Interviewer: What is the target, and where does the binder sit?

Designer: It is a TonB-dependent receptor from Mucilaginibacter paludis, possibly just one domain of it. The binder, a helical miniprotein of 77 residues, lies across several strands and their neighbouring loops. All structures and effects on binding here are computed predictions, not measurements.

Interviewer: The target sequence is: MYRNSNGSCTYSIVRSTSNADPVVTGKIYEYGTTVALKTTGAIRVDGKVMGKTDAEGKFSFALQPGTYRFEAVGIPYQTFETQKIKVESSDSIKLNIYVKLYKNPLQ

The starting binder is: SEKEIIKFFESLLKELKEIAKENPEKVEKSEKEIKKEAKKEIRKYFKKVKVKKSEKEKKKEIDEMARNLYDLVLASQ

Here is the predicted structure of the unmutated complex.
């Protein structure tokens, strides 16, 4: 588990022998629970939106091999950025992100 | 309250999506316009709920929220 002041994440990688582009799948939750974020969210990589969450908080997208930090965005949730994750050809990455609700602007 | 904050931002996101639909071929050109409208509404909301933060902190948060709102609009296209 990786954690910081804005949230946490876990990931696992299963690699196949196919020569396919790697795929990232997973879910965005409210921090400290197994409940999906209450609003639509998205995953951003290098400033670009790669996919949005569905009604269950799930996302899925392909990308090129490389080393990335993934950002989970959602309003009014804090933006969470993962650690660097090395992504290789034919990887299937399961990434679960737990984001904290923005509470401090109103206190 | 948490419910009030969520309702405000969901309504704002809906409004920004409608602005983007009016000019679908100009979504990237309208990025500045969408962010400007988002910041305007968030500033009004921060005043309404009397947010107690420095102007520097408010600006930073408003800019980040507007960027995230625009990215969510883009994702809905």
């Amino acid at each position: 588990m990786y954690r910081n002041s804005n949230g946490s994440c876990t990931y696992s990688i299963v690699r196949s022998t196919s020569n396919a582009d790697p795929v990232v799948t997973g879910k965005i939750y409210e921090y400290g629970t197994t409940v999906a974020l209450k609003t639509t969210g998205a995953i951003r990589v290098d400033g670009k939106v790669m996919g949005k969450t569905d009604a269950e908080g799930k996302f899925s997208f392909a990308l090129q091999p490389g080393t990335y930090r993934f950002e989970a965005v959602g309003i009014p949730y804090q933006t969470f950025e993962t650690q660097k994750i090395k992504v290789e050809s034919s990887d299937s990455i399961k990434l679960n992100i737990y984001v904290k609700l923005y509470k401090n602007p109103l206190q | 309250s948490e419910k009030e904050i969520i309702k405000f931002f969901e309504s704002l996101l809906k409004e920004l999506k409608e602005i983007a639909k009016e000019n679908p071929e100009k979504v990237e050109k309208s990025e500045k316009e969408i962010k400007k409208e988002a910041k305007k509404e968030i500033r009004k909301y921060f005043k309404k709920v009397k947010v107690k933060k420095s102007e520097k902190e408010k600006k930073k948060e408003i800019d980040e929220m507007a960027r995230n709102l625009y990215d969510l609009v883009l994702a809905s296209q």

Positions refer to the binder, and residues named like P76 are the target's unless stated otherwise. Each variant comes from the parent, the best design so far. What about I to K at position 6 and V to T at 49?

Designer: The isoleucine rests against K38 and P76, the valine against L106. The variant scores level with the parent, which stays. The lysine forms a salt bridge with E30 and touches P76 and L101, while threonine keeps L106. A new charge pair need not bring a net gain.

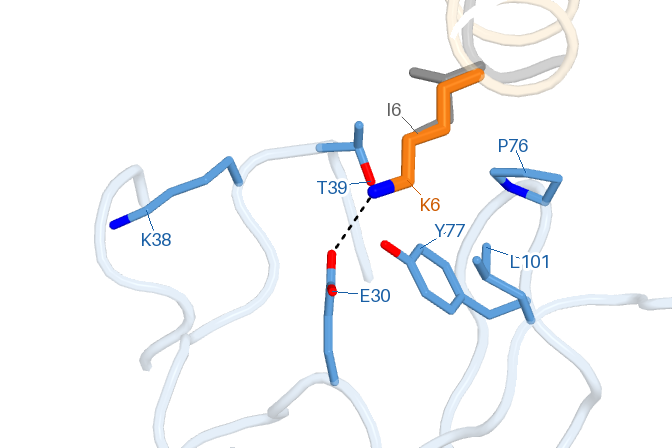
I to K at position 6, with the old side chain gray, the new one orange, and target residues including E30, P76 and L101 blue. Here and below, any dashes link polar atoms that lie close in one sampled model; the discussion ignores those that don't recur across predictions.

Interviewer: And I to Q at position 5, I to K at 6, K to R at 60 and M to Q at 65?

Designer: Both isoleucines touch P76, the second also K38. Position 60 has no steady partner, and the methionine meets Y102. This is predicted to bind better and becomes the parent. Both glutamines touch P76, position 65 keeps Y102, and the new lysine pairs with E30. The binder's K53 and E64 gain hydrogen bonds to the K103 backbone and Y102, respectively. Since that lysine also appears in the level variant, the other changes may matter, but none is isolated.

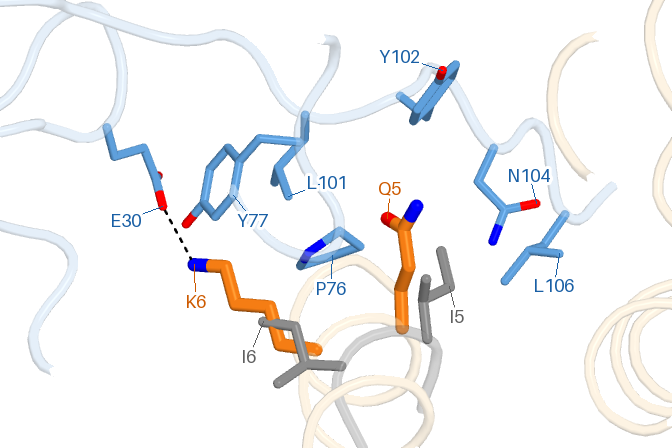
I to K at position 6 and I to Q at 5, with target E30, P76 and L101.

Interviewer: What of F to M at position 9, E to S at 61, L to V at 72 and A to V at 75?

Designer: The phenylalanine covers I75 and P76, the glutamate Y102, the leucine T40, G41, V73 and I75, and the alanine V49. The predicted loss is large. The binder shifts, serine loses Y102, and position 72 loses V73 and I75, although both valines make backbone hydrogen bonds with K52. Smaller side chains probably cover this nonpolar patch less well.

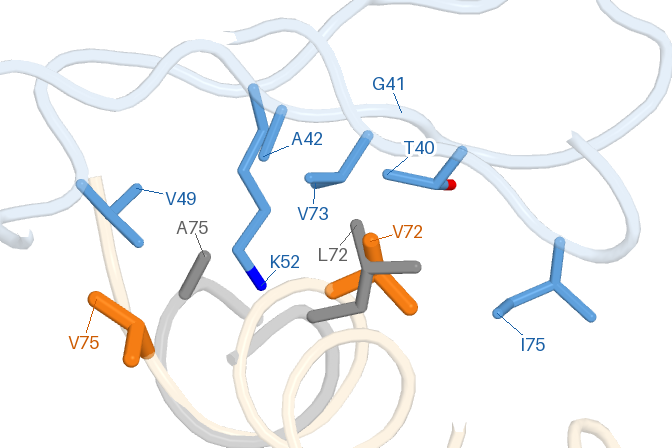
L to V at position 72 and A to V at 75, with target T40, V49, K52 and I75.

Interviewer: How about E to M at position 2, V to L at 49, E to R at 64 and S to A at 76?

Designer: Position 2 touches L101 near the like-charged E30, and 64 hydrogen-bonds to Y102. The valine grazes N104 and L106, the serine K52. This scores far below the parent. Methionine keeps L101 and leucine meets L106, but arginine finds no stable partner. Losing the Y102 bond may contribute.

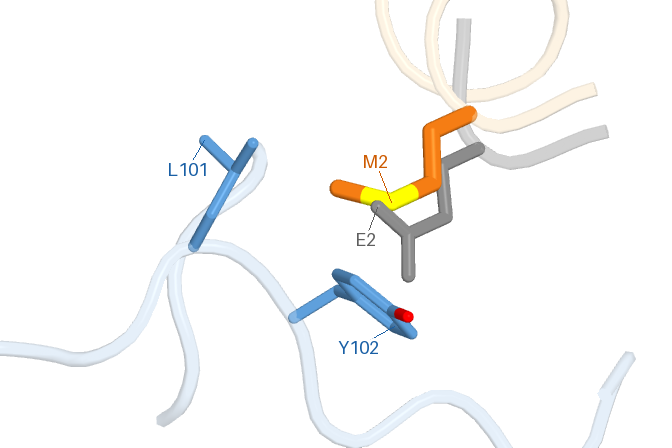
E to M at position 2 near target L101 and Y102, with the old binder laid onto the new pose.

Interviewer: And E to L at positions 2 and 61, E to D at 64 and N to V at 68?

Designer: The glutamates contact L101 or Y102, while the asparagine touches V73 and hydrogen-bonds to R44 and T79. It is predicted to bind much worse. The L101 and Y102 contacts survive, and valine lies against V73, G74 and I75. Its side chain cannot hydrogen-bond, which is a likely cost.

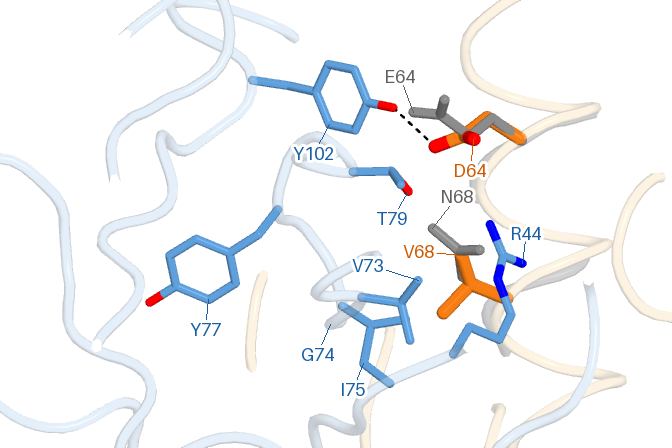
N to V at position 68 and E to D at 64, with target R44, T79 and Y102.

Interviewer: What about E to R at position 2, K to E at 50, V to L at 51 and A to L at 75?

Designer: Position 2 touches L101, 50 has no steady partner, 51 brushes N104 and L106, and 75 meets V49. The result is a large predicted loss. Arginine keeps L101, and the leucines add P105 and K52, so the contacts don't explain it.

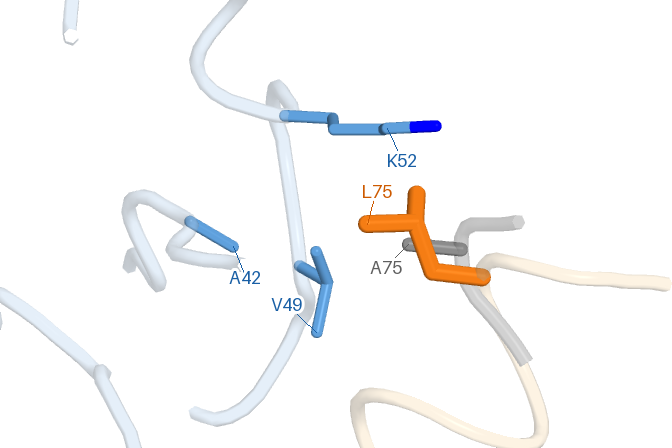
A to L at position 75, with target A42, V49 and K52.

Interviewer: Then E to M at position 61 and L to N at 72?

Designer: The glutamate leans on Y102, and the leucine spans T40, G41, V73 and I75. The variant scores below the parent. Methionine keeps Y102. Asparagine bonds to the T39 backbone but retains only I75 of the leucine's partners, suggesting that the bond cannot replace broad nonpolar packing.

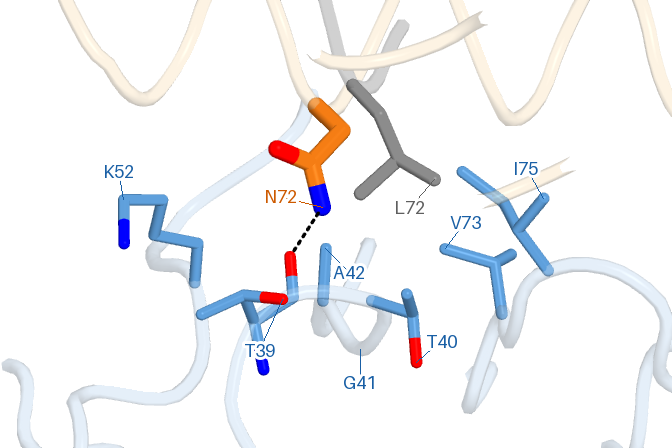
L to N at position 72, with target T39, T40, V73 and I75.

Interviewer: And E to K at position 2, Q to L at 5, E to Q at 61 and L to F at 69?

Designer: In order, these touch L101, P76, Y102 and I75. Binding is predicted to be much worse. Those contacts all persist, and lysine adds a salt bridge to E30, but the binder's K53 loses K103 and its L72 loses V73. The bulkier phenylalanine might disturb nearby packing, though its effect isn't isolated.

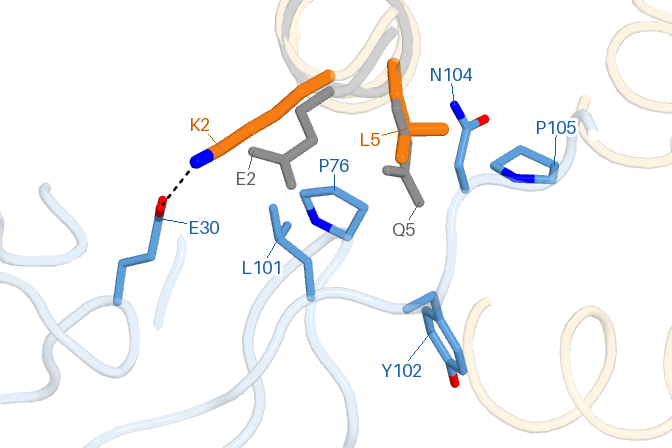
Q to L at position 5 and E to K at 2, with target E30, P76 and P105.

Interviewer: What happens with E to K at position 61 and L to S at 69?

Designer: The old residues sit against Y102 and I75, respectively. This falls far below the parent. Lysine still reaches Y102, but serine hardly meets I75. Lost hydrophobic contact is a plausible cause, as is the reversed charge.

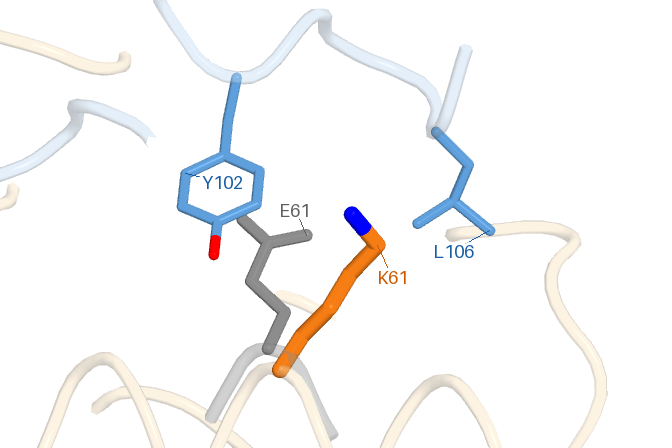
E to K at position 61, with target Y102 and L106.

Interviewer: And E to F at position 28 with E to L at 37?

Designer: These lie in the second and third helices, without steady target contact. The variant brings a predicted gain and becomes the parent. Neither new residue engages the target, yet the binder's K6 now meets Y77, its V51 meets N104, and its E64 bonds to the T79 backbone. The effect may be indirect, through how the helices settle.

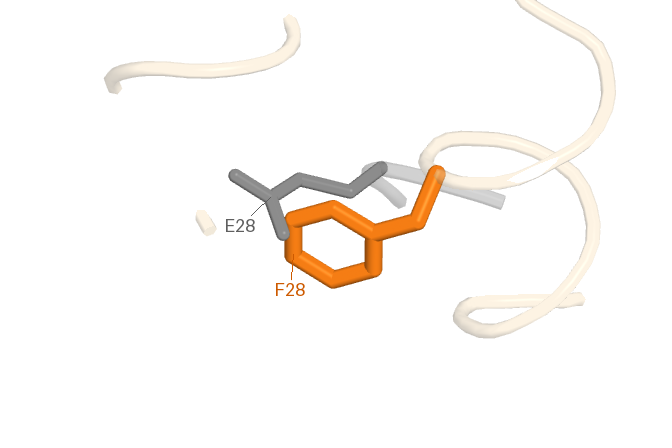
E to F at position 28, with no target residue close enough to draw.

Interviewer: What about E to D at position 61 and Q to I at 65?

Designer: Both touch Y102, and the glutamine also meets P76 and bonds to the Y77 backbone. There is a large predicted loss. Aspartate only skims Y102 and P105, and isoleucine keeps just Y102. Shorter reach and the missing hydrogen bond probably loosen this region.

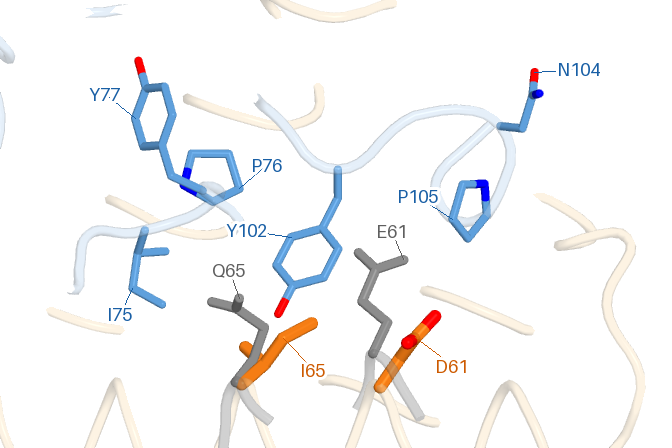
Q to I at position 65 and E to D at 61, with target P76, Y77 and Y102.

Interviewer: And F to Y at position 46 with V to T at 49?

Designer: They lightly brush N104 and L106, respectively. Predicted binding is essentially unchanged, and the parent stays. Tyrosine has no steady partner, and threonine only grazes N104 and Q107. These peripheral positions seem to tolerate similar shapes.

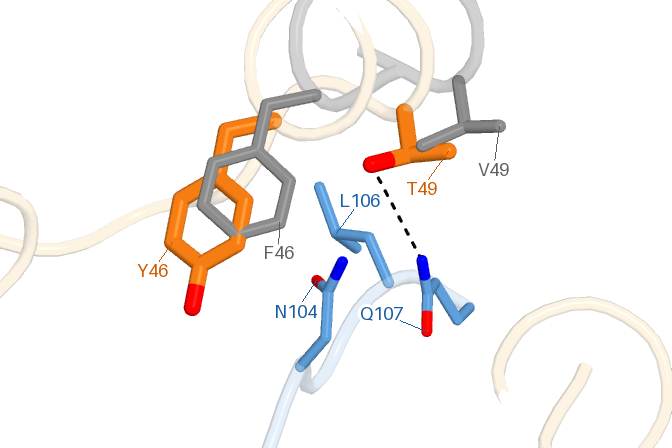
V to T at position 49 and F to Y at 46, with target N104, L106 and Q107.

Interviewer: How about F to W at position 9, E to D at 64, N to Q at 68 and A to L at 75?

Designer: Position 9 covers I75 and P76, 64 bonds to T79 and Y102, 68 bonds to R44 and T79, and 75 touches V49. It scores far below the parent. Most of those contacts remain, but glutamine trades R44 for the G74 and Y77 backbones, and the binder's first helix loses contacts at positions 2 and 5. The larger side chains may crowd the fit.

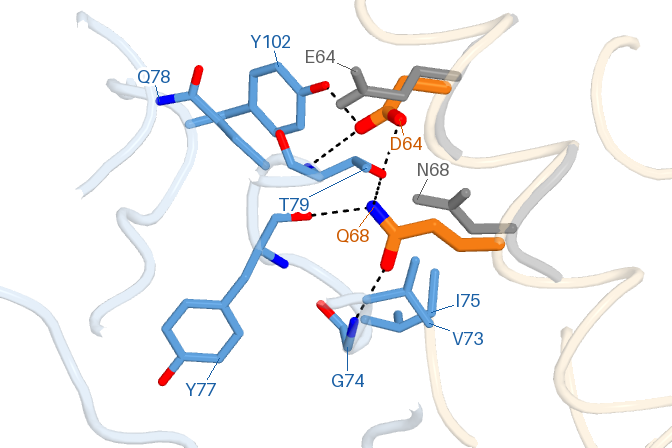
N to Q at position 68 and E to D at 64, with target G74, Y77, T79 and Y102.

Interviewer: And E to R at position 10, E to K at 61, L to F at 69 and D to E at 71?

Designer: Position 10 touches T39 and hydrogen-bonds to T40, 61 meets Y102, 69 meets I75, and 71 forms a salt bridge with R44. This is predicted to bind far worse. The binder cannot be placed reliably, so there are no new contacts to explain why.

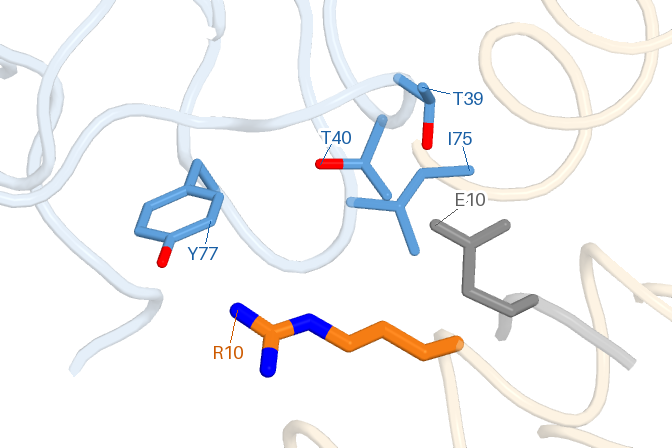
E to R at position 10, with target T39, T40, I75 and Y77.

Interviewer: What of E to Q at position 2, K to W at 50, K to L at 52 and E to I at 61?

Designer: The glutamates touch L101 and Y102. In the binder's loop, 50 grazes P105 and L106, while 52 touches Q107 and shares a backbone hydrogen bond with P105. The outcome is a predicted loss. Positions 2 and 61 keep their partners and tryptophan meets Y102 and P105, but 52 disengages. Leucine could make the same backbone bond, so the loop has probably rearranged.

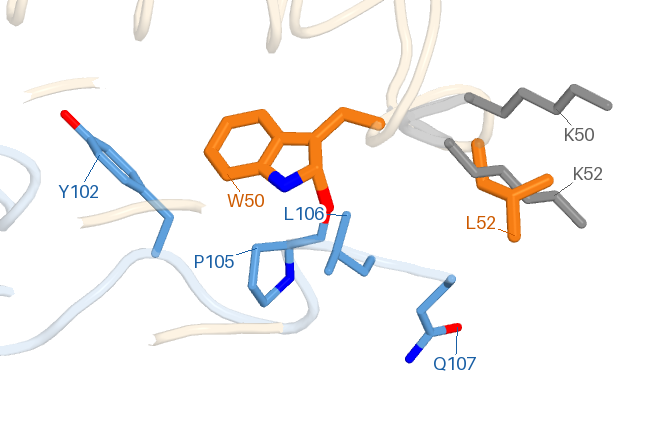
K to W at position 50 and K to L at 52 near target Y102, P105 and Q107, with the old binder laid onto the new pose.

Interviewer: And L to A at position 69 with S to D at 76?

Designer: The leucine rests on I75, and the serine just reaches K52. It scores below the parent. Aspartate gains a salt bridge with K52, but alanine scarcely contacts I75. The charge pair apparently cannot make up for the lost packing.

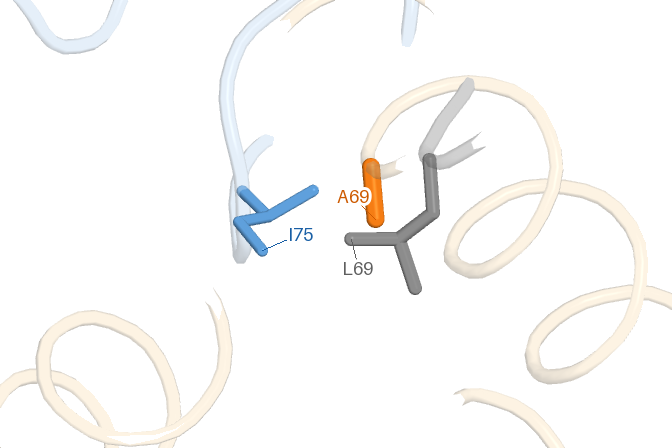
L to A at position 69, with target I75.

Interviewer: Which design comes out best?

Designer: The one carrying I to Q at position 5, I to K at 6, E to F at 28, E to L at 37, K to R at 60 and M to Q at 65. It is predicted to bind far better than the start, with a confidently modelled interface.

Its sequence is: SEKEQKKFFESLLKELKEIAKENPEKVFKSEKEIKKLAKKEIRKYFKKVKVKKSEKEKKREIDEQARNLYDLVLASQ

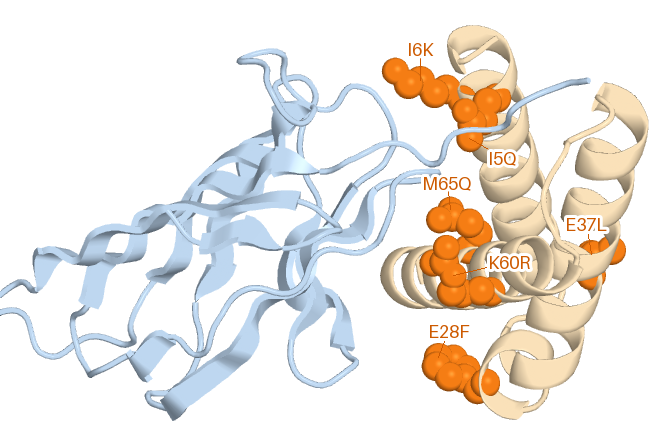
The final complex, with the target pale blue, the binder pale orange and side chains that differ from the start as orange spheres.

Interviewer: So what does this target want from a binder?

Designer: The predictions favor nonpolar cover over I75, P76 and T40, from phenylalanine at position 9 and leucines at 13, 69 and 72. Around that, they favor polar residues of the right reach: lysine at 6 for E30, glutamate at 10 for T40, glutamates at 61 and 64 for Y102, glutamine at 65 for the Y77 backbone, asparagine at 68 for R44 and T79, and aspartate at 71 for R44. Loop positions 51 to 53 hold the stretch from K103 to Q107, and the hydrophobic pair at 28 and 37 seems to help indirectly.

They disfavor variants with smaller or polar residues at 69 or 72, or without the hydrogen bonds at 64, 65 or 68, and added bulk or an extra salt bridge is no dependable remedy. Because the changes come in groups, each preference for a single position remains an inference.